Engineer: The target is a bacterial transposase IS200-like domain-containing protein: MARPLRIQHEGAFYHVTSRGNERKRIFFSKADYDRFKTYLEEAREKYAYRLHCYVLMPNHYHLLIETPGGNLSKVMHYINGSYTNYINRRKGRTGHLFQYPWGQPLT

The starting binder is a nanobody, numbered sequentially along its chain: QVQLVESGGGLVRTGGSLRLSCAASGSISSLYLFKWYRQAPGLQREWIATITFNNKIPYASSVEGRFTGSRENEETVYLYLNNLEPEDTAVYYCEVTDLVRDESYWGQGTQVTVSS

Predicted starting complex, target first:
């Protein structure tokens, strides 16, 4: 079995956006930003992506991200899922924090 | 309320070159991410390049090595089209995303026609 998609996707570049439902806040304190950055690093170790740039705003974020390809959906589910669980526990919430689907203007 | 103006399109022979430009104008500066797209007749709009904030500009494979993007300043970017082929005939669009406000805007496009 050949793995040409890994080679084709080594340089795959994406602009990803995620936003809170109804543009509600997703970051409420410095601790929340820091916890999100931890999940970025965990996802990087799991999925071997390269992060070129990020912008974190109170109600949305952007990533400029390069992945091996085929795994962007897994990366995003990890990051958004982990952070949603953290916020839900911290704030006594249930349900989805982020508007679905996350935006992928590139490709 | 960002307005985009693409320019530089035209008719050119196979092997020729063009420079497209995209200029954003608006009342408030922000952090802008520019992208180039094109749409050939009967096809879906195709991403071409993302004008990043460094020298590592990703390109679609169909144009890599022939097209070069660059940023002149925070509100103006270029796309250099070299060694053009008839398959490059399309309306070329830029998109800008205001990363601070999470808003995107499209230009009206500029026609590029490559003759044999």

How does it sit?

Analyst: Every structure and binding effect here is computed rather than measured. The nanobody lies across the target's strands. Its L33, K35 and T97 meet target H15, while its T50 and P58 rest on target F13. In CDR3, L99 covers target V55 and H62, and D102 forms a salt bridge with target R19.

Engineer: Does N54D/R101P leave the binder's affinity intact?

Analyst: No, predicted affinity drops steeply, and no reliable pose emerges. N54 in CDR2 has no stable contact and R101 in CDR3 only grazes target R23 and H60, so lost contacts explain little. Proline may distort the loop.

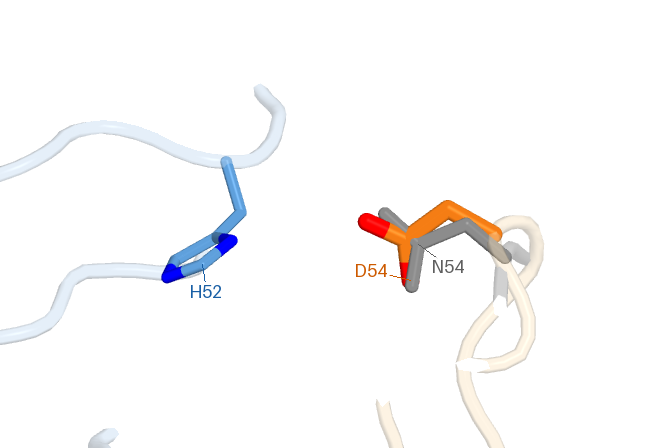
N54D is overlaid on the earlier pose near target H52, with the old side chain gray, the new one orange and target residues blue. In every panel, a dashed line is a polar contact in that particular model; the text counts only contacts that most of the models share.

Engineer: Is K56R/D102Y bad news for binding?

Analyst: Yes, predicted binding suffers badly, with no dependable pose. Arginine keeps a positive charge in CDR2, where K56 sits near the likewise positive target R50. Tyrosine removes the charge that pairs with target R19. Either could contribute.

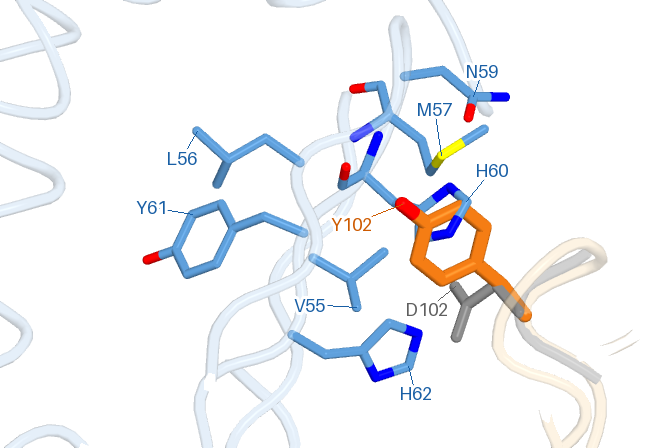
D102Y is overlaid on the earlier pose beside target M57, H60 and H62.

Engineer: Is L33Y worse at binding than the best design so far?

Analyst: Yes, it is predicted to be far worse, and its placement is uncertain. L33 in CDR1 nestles against target H15 and L64, where a large ring with a polar tip may fit poorly.

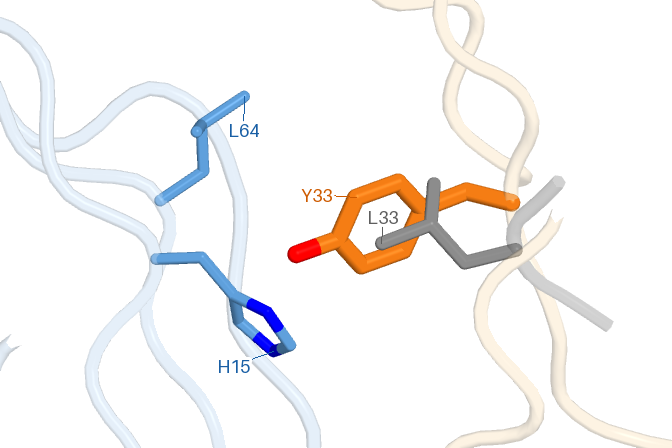
L33Y is shown with target H15 and L64.

Engineer: After P58I/R101H, does the binder hold more or less avidly?

Analyst: More avidly, the model suggests, so both replacements carry forward. I58 in CDR2 keeps target F13 and adds target H52, while H101 makes no lasting contact. The pose shifts, bringing binder T52 onto target C53 and binder F53 onto target V55. Binder K56 leaves target R50 and hydrogen-bonds to target H52. Neither replacement can take sole credit.

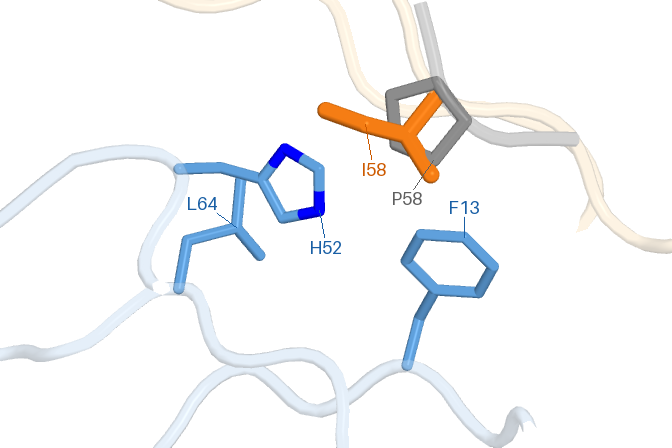
P58I is shown with target F13, H52 and L64, the old binder overlaid on the new pose.

Engineer: What is the impact of L31K on binding strength?

Analyst: Predicted strength increases greatly, and this becomes the best design so far. Lysine in CDR1 leans on target V55 just as leucine does. Elsewhere, binder I58 gains target L64 and binder K56 loses its hydrogen bond. These small changes don't explain so large a gain.

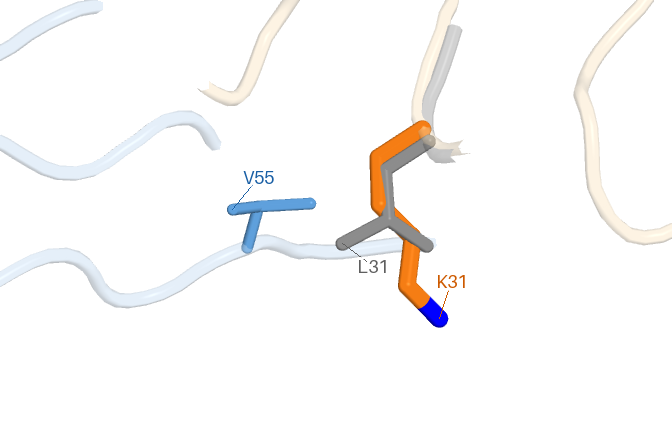
L31K is shown beside target V55.

Engineer: Does affinity survive I58N?

Analyst: No, predicted affinity falls sharply. Isoleucine spans target F13, H52 and L64, whereas asparagine keeps only F13, and binder K35 loses target L106. This largely greasy patch probably prefers a nonpolar partner.

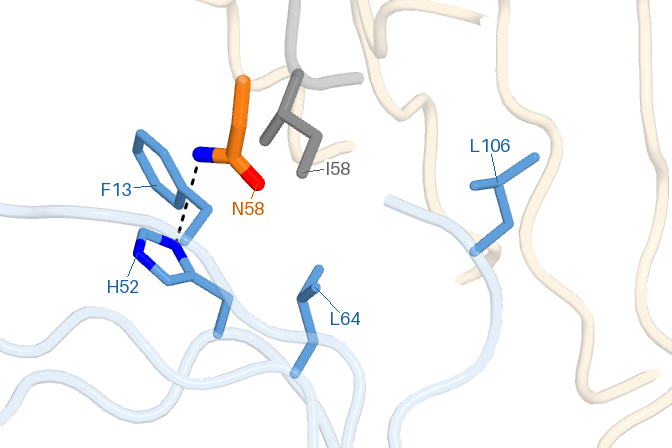
I58N is shown with target F13, H52, L64 and L106.

Engineer: Does T97N/D102E spell trouble?

Analyst: Yes, computed binding suffers heavily. In CDR3, E102 forms salt bridges with both target R19 and R23 but lacks aspartate's hydrogen bond to target H62. N97 hardly reaches target H15, and binder K35 loses its packing there. The extra salt bridge does not rescue the pair.

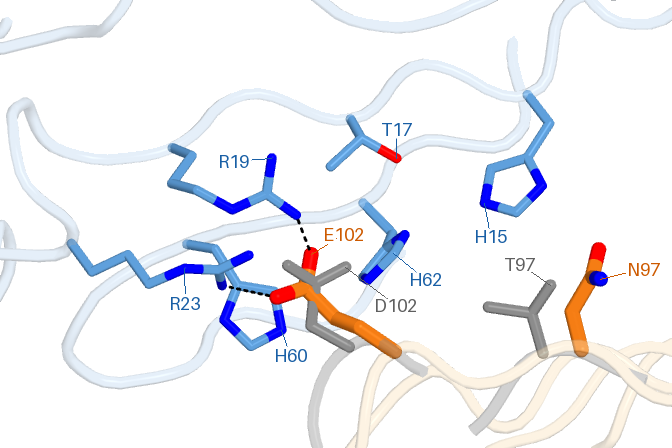
T97N/D102E is shown with target H15, R19, R23 and H62.

Engineer: Is D102N a worse binder than the best design so far?

Analyst: Yes, it is predicted to be worse. Asparagine still lies against target H60 and hydrogen-bonds to target H62, but the salt bridge to target R19 goes. The pose shifts, loosening contacts at target F13, H52 and L106. Since the side chains have nearly the same shape, charge probably matters.

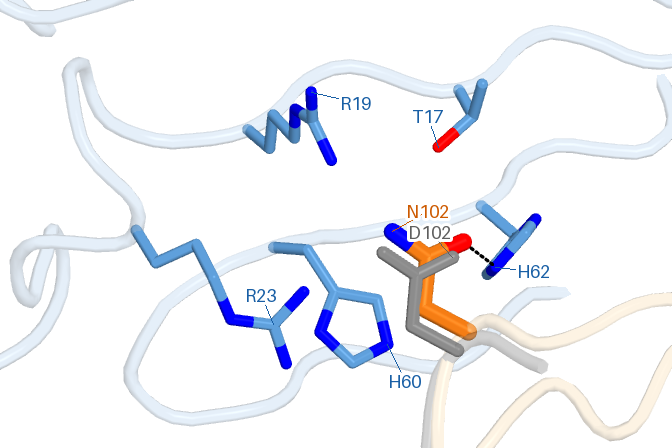
D102N is shown with target R19, R23, H60 and H62.

Engineer: Does N55D/I58P make the grip more or less avid?

Analyst: Much less avid, in the prediction. Position 55 in CDR2 has no stable contact either way. Proline retains target F13 but gives up H52 and L64, and the shifted pose returns binder K56 toward target R50. That fits a preference for isoleucine, though the aspartate may contribute.

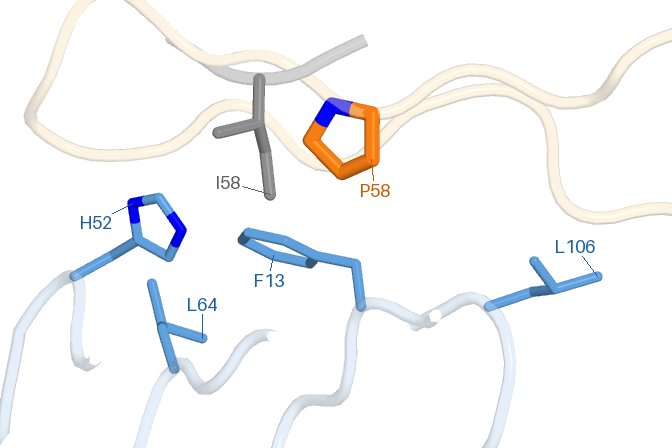
I58P is shown with target F13, H52, L64 and L106.

Engineer: How does T52Y/K56W affect binding strength?

Analyst: Predicted strength decreases drastically, leaving no trustworthy pose. Binder T52 rests on target C53 and binder K56 on target H52, so large rings at both positions may crowd CDR2 off the strand.

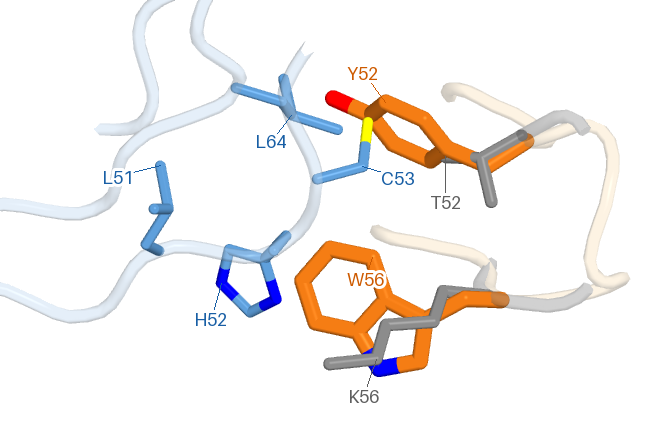
T52Y/K56W is overlaid on the earlier pose near target H52, C53 and L64.

Engineer: Does Y59F/L99S preserve affinity?

Analyst: No, predicted affinity plunges, and the pose is unresolved. Y59 in CDR2 only brushes target F13, but L99 covers target V55 and H62, with a backbone hydrogen bond to target H60. Small, polar serine is the likelier cause, though it is not isolated.

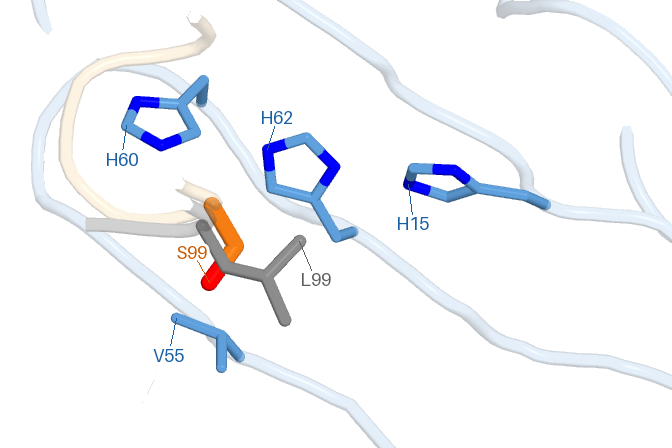
L99S is overlaid on the earlier pose with target H15, V55, H60 and H62.

Engineer: Is T50V/V100I bad news?

Analyst: No, predicted binding rises, and this becomes the best design so far. Position 50 in CDR2 skims target L64 and L106 either way. In CDR3, valine barely reaches target M57 and H60, whereas I100 packs against M57 and makes a backbone hydrogen bond to H60. The longer side chain plausibly helps, though V50 may share the credit.

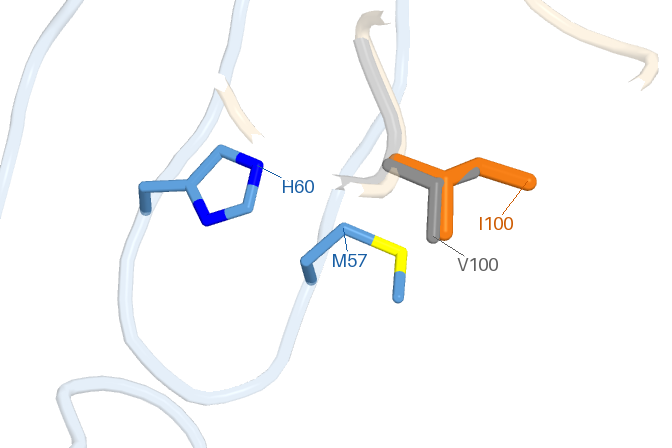
V100I is shown with target M57 and H60.

Engineer: Is N54W worse than that design?

Analyst: Yes, it is modelled as worse. N54 now hydrogen-bonds to the backbone of target H52. Tryptophan trades that for packing on target H52 and C53, while binder T52 and F53 lose their hold on target C53 and V55, respectively. Its bulk seems to displace its neighbors.

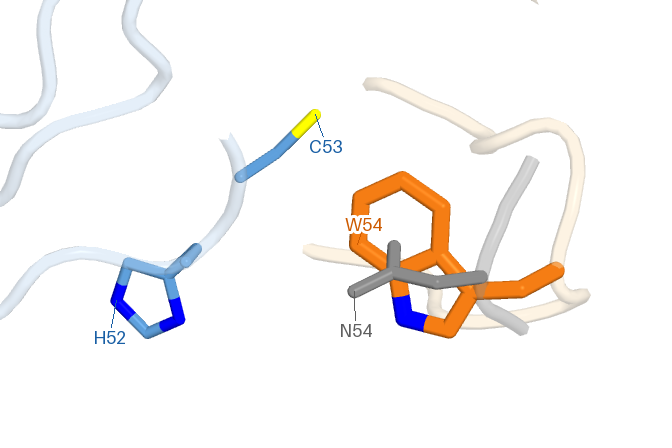
N54W is shown with target H52 and C53.

Engineer: With L33F/I100S, is binding more or less avid?

Analyst: Less avid, by prediction. F33 extends beyond target H15 to C53 and L64, but binder T52 loses target C53 and binder N54 loses its hydrogen bond. S100 still touches target M57, without the backbone bond to target H60. Either replacement could be responsible.

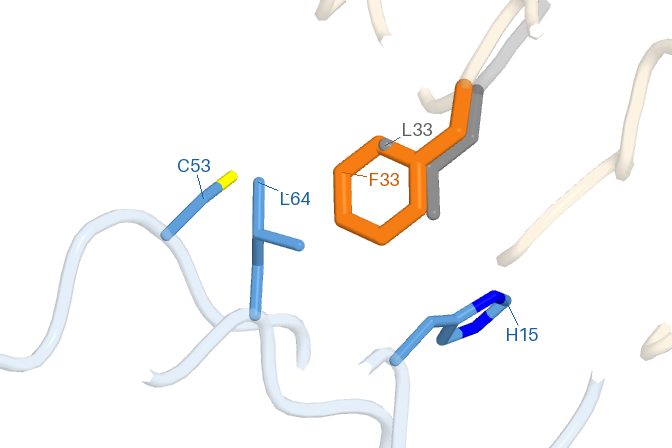
L33F is shown with target H15, C53 and L64.

Engineer: What does L33F/D102G do to binding strength?

Analyst: Computed strength decreases steeply. F33 makes the same wider contacts, and binder N54 again loses its bond. Glycine forfeits the salt bridges D102 now makes with target R19 and R23, plus the hydrogen bond to target H62. That probably explains why this pair fares worse than the previous one.

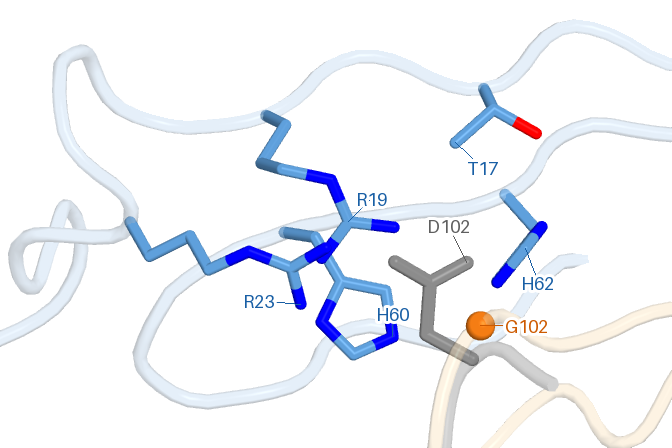
D102G is shown with target R19, R23, H60 and H62.

Engineer: Is affinity intact after F53L/L99M?

Analyst: No, predicted affinity drops a long way. Binder F53 covers target C53 and V55, while leucine only grazes V55. M99 keeps leucine's contacts and adds a backbone bond to target H62, but binder K31 leaves target V55, and binder N54 and I100 lose hydrogen bonds. Poorer coverage of V55 may be the cost.

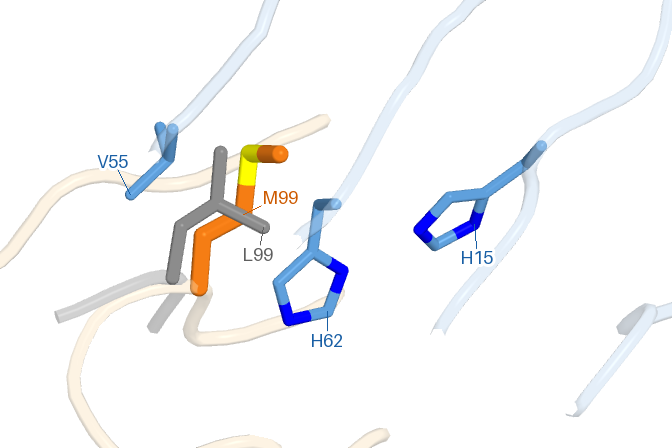
L99M is shown with target H15, V55 and H62.

Engineer: Does N54Y/D102H hurt binding?

Analyst: Yes, predicted binding suffers greatly. Y54 swaps its hydrogen bond for contact with target C53, which binder T52 loses. H102 touches target T17, R19, H60 and H62 and keeps the H62 hydrogen bond, but forms no salt bridge. Extra packing seems a poor substitute for these polar links.

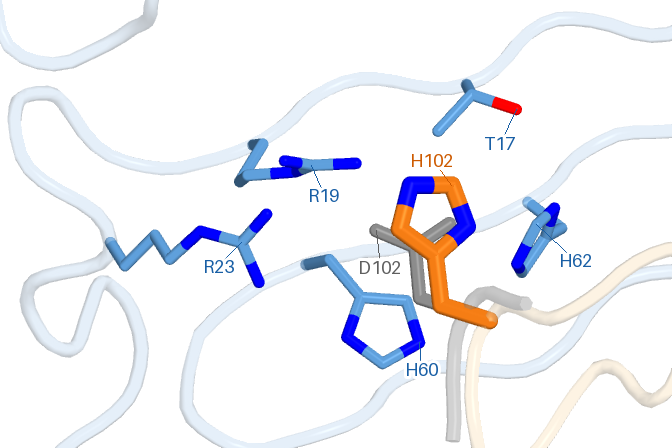
D102H is shown with target T17, R19, R23, H60 and H62.

Engineer: Is T52G/I100K worse than the best design so far?

Analyst: Yes, far worse in the prediction. Glycine abandons target C53, and lysine scarcely meets target M57 or H60. Binder K31 and L99 also slip off target V55, and binder D102 loses its bond to target H62. Both loops appear to lose support.

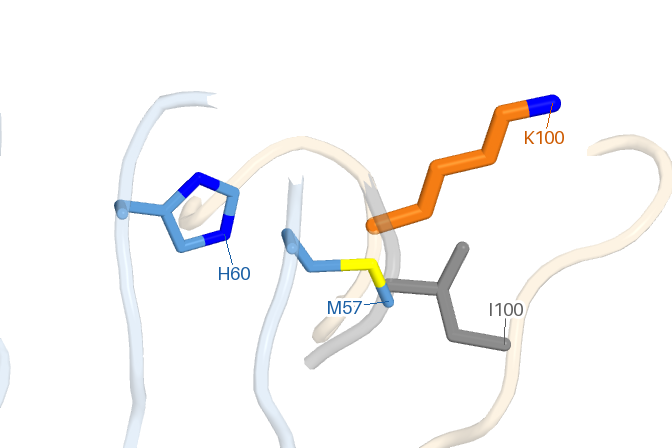
I100K is shown with target M57 and H60.

Engineer: Which design is best overall?

Analyst: The one carrying L31K/T50V/P58I/V100I/R101H. It is predicted to bind far better than the start, with a confidently modelled interface. Its sequence is: QVQLVESGGGLVRTGGSLRLSCAASGSISSKYLFKWYRQAPGLQREWIAVITFNNKIIYASSVEGRFTGSRENEETVYLYLNNLEPEDTAVYYCEVTDLIHDESYWGQGTQVTVSS

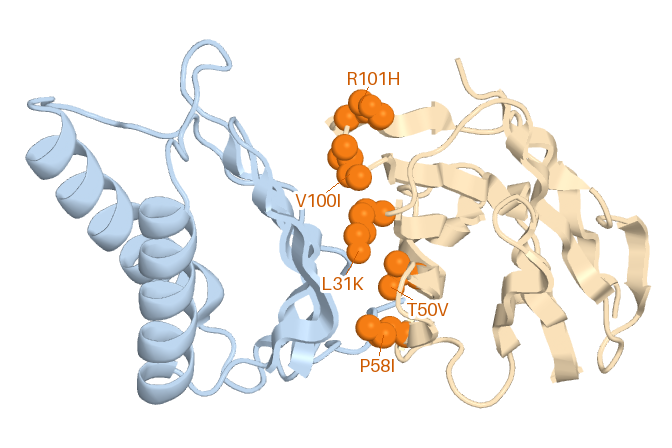
The final complex shows the target in pale blue, the binder in pale orange and side chains changed from the start as orange spheres.

Engineer: What does this target want from a binder?

Analyst: The predictions favor nonpolar coverage of its strands: binder I58 on target F13 and H52, binder F53 and L99 around target V55, and binder I100 on target M57. They favor aspartate at binder 102, facing target R19, R23 and H62, and lysine at binder 31, for unclear reasons. Binder L33, K35 and T97 hold target H15, while compact T52 and N54 suit the strand bearing target H52 and C53.

The predictions discourage tyrosine at binder 33, tryptophan at 54, asparagine at 58 and losing the charge at 102. Evidence from paired replacements also argues against shrinking 53 or 99 and making 100 polar. More contacts alone do not mean stronger predicted binding.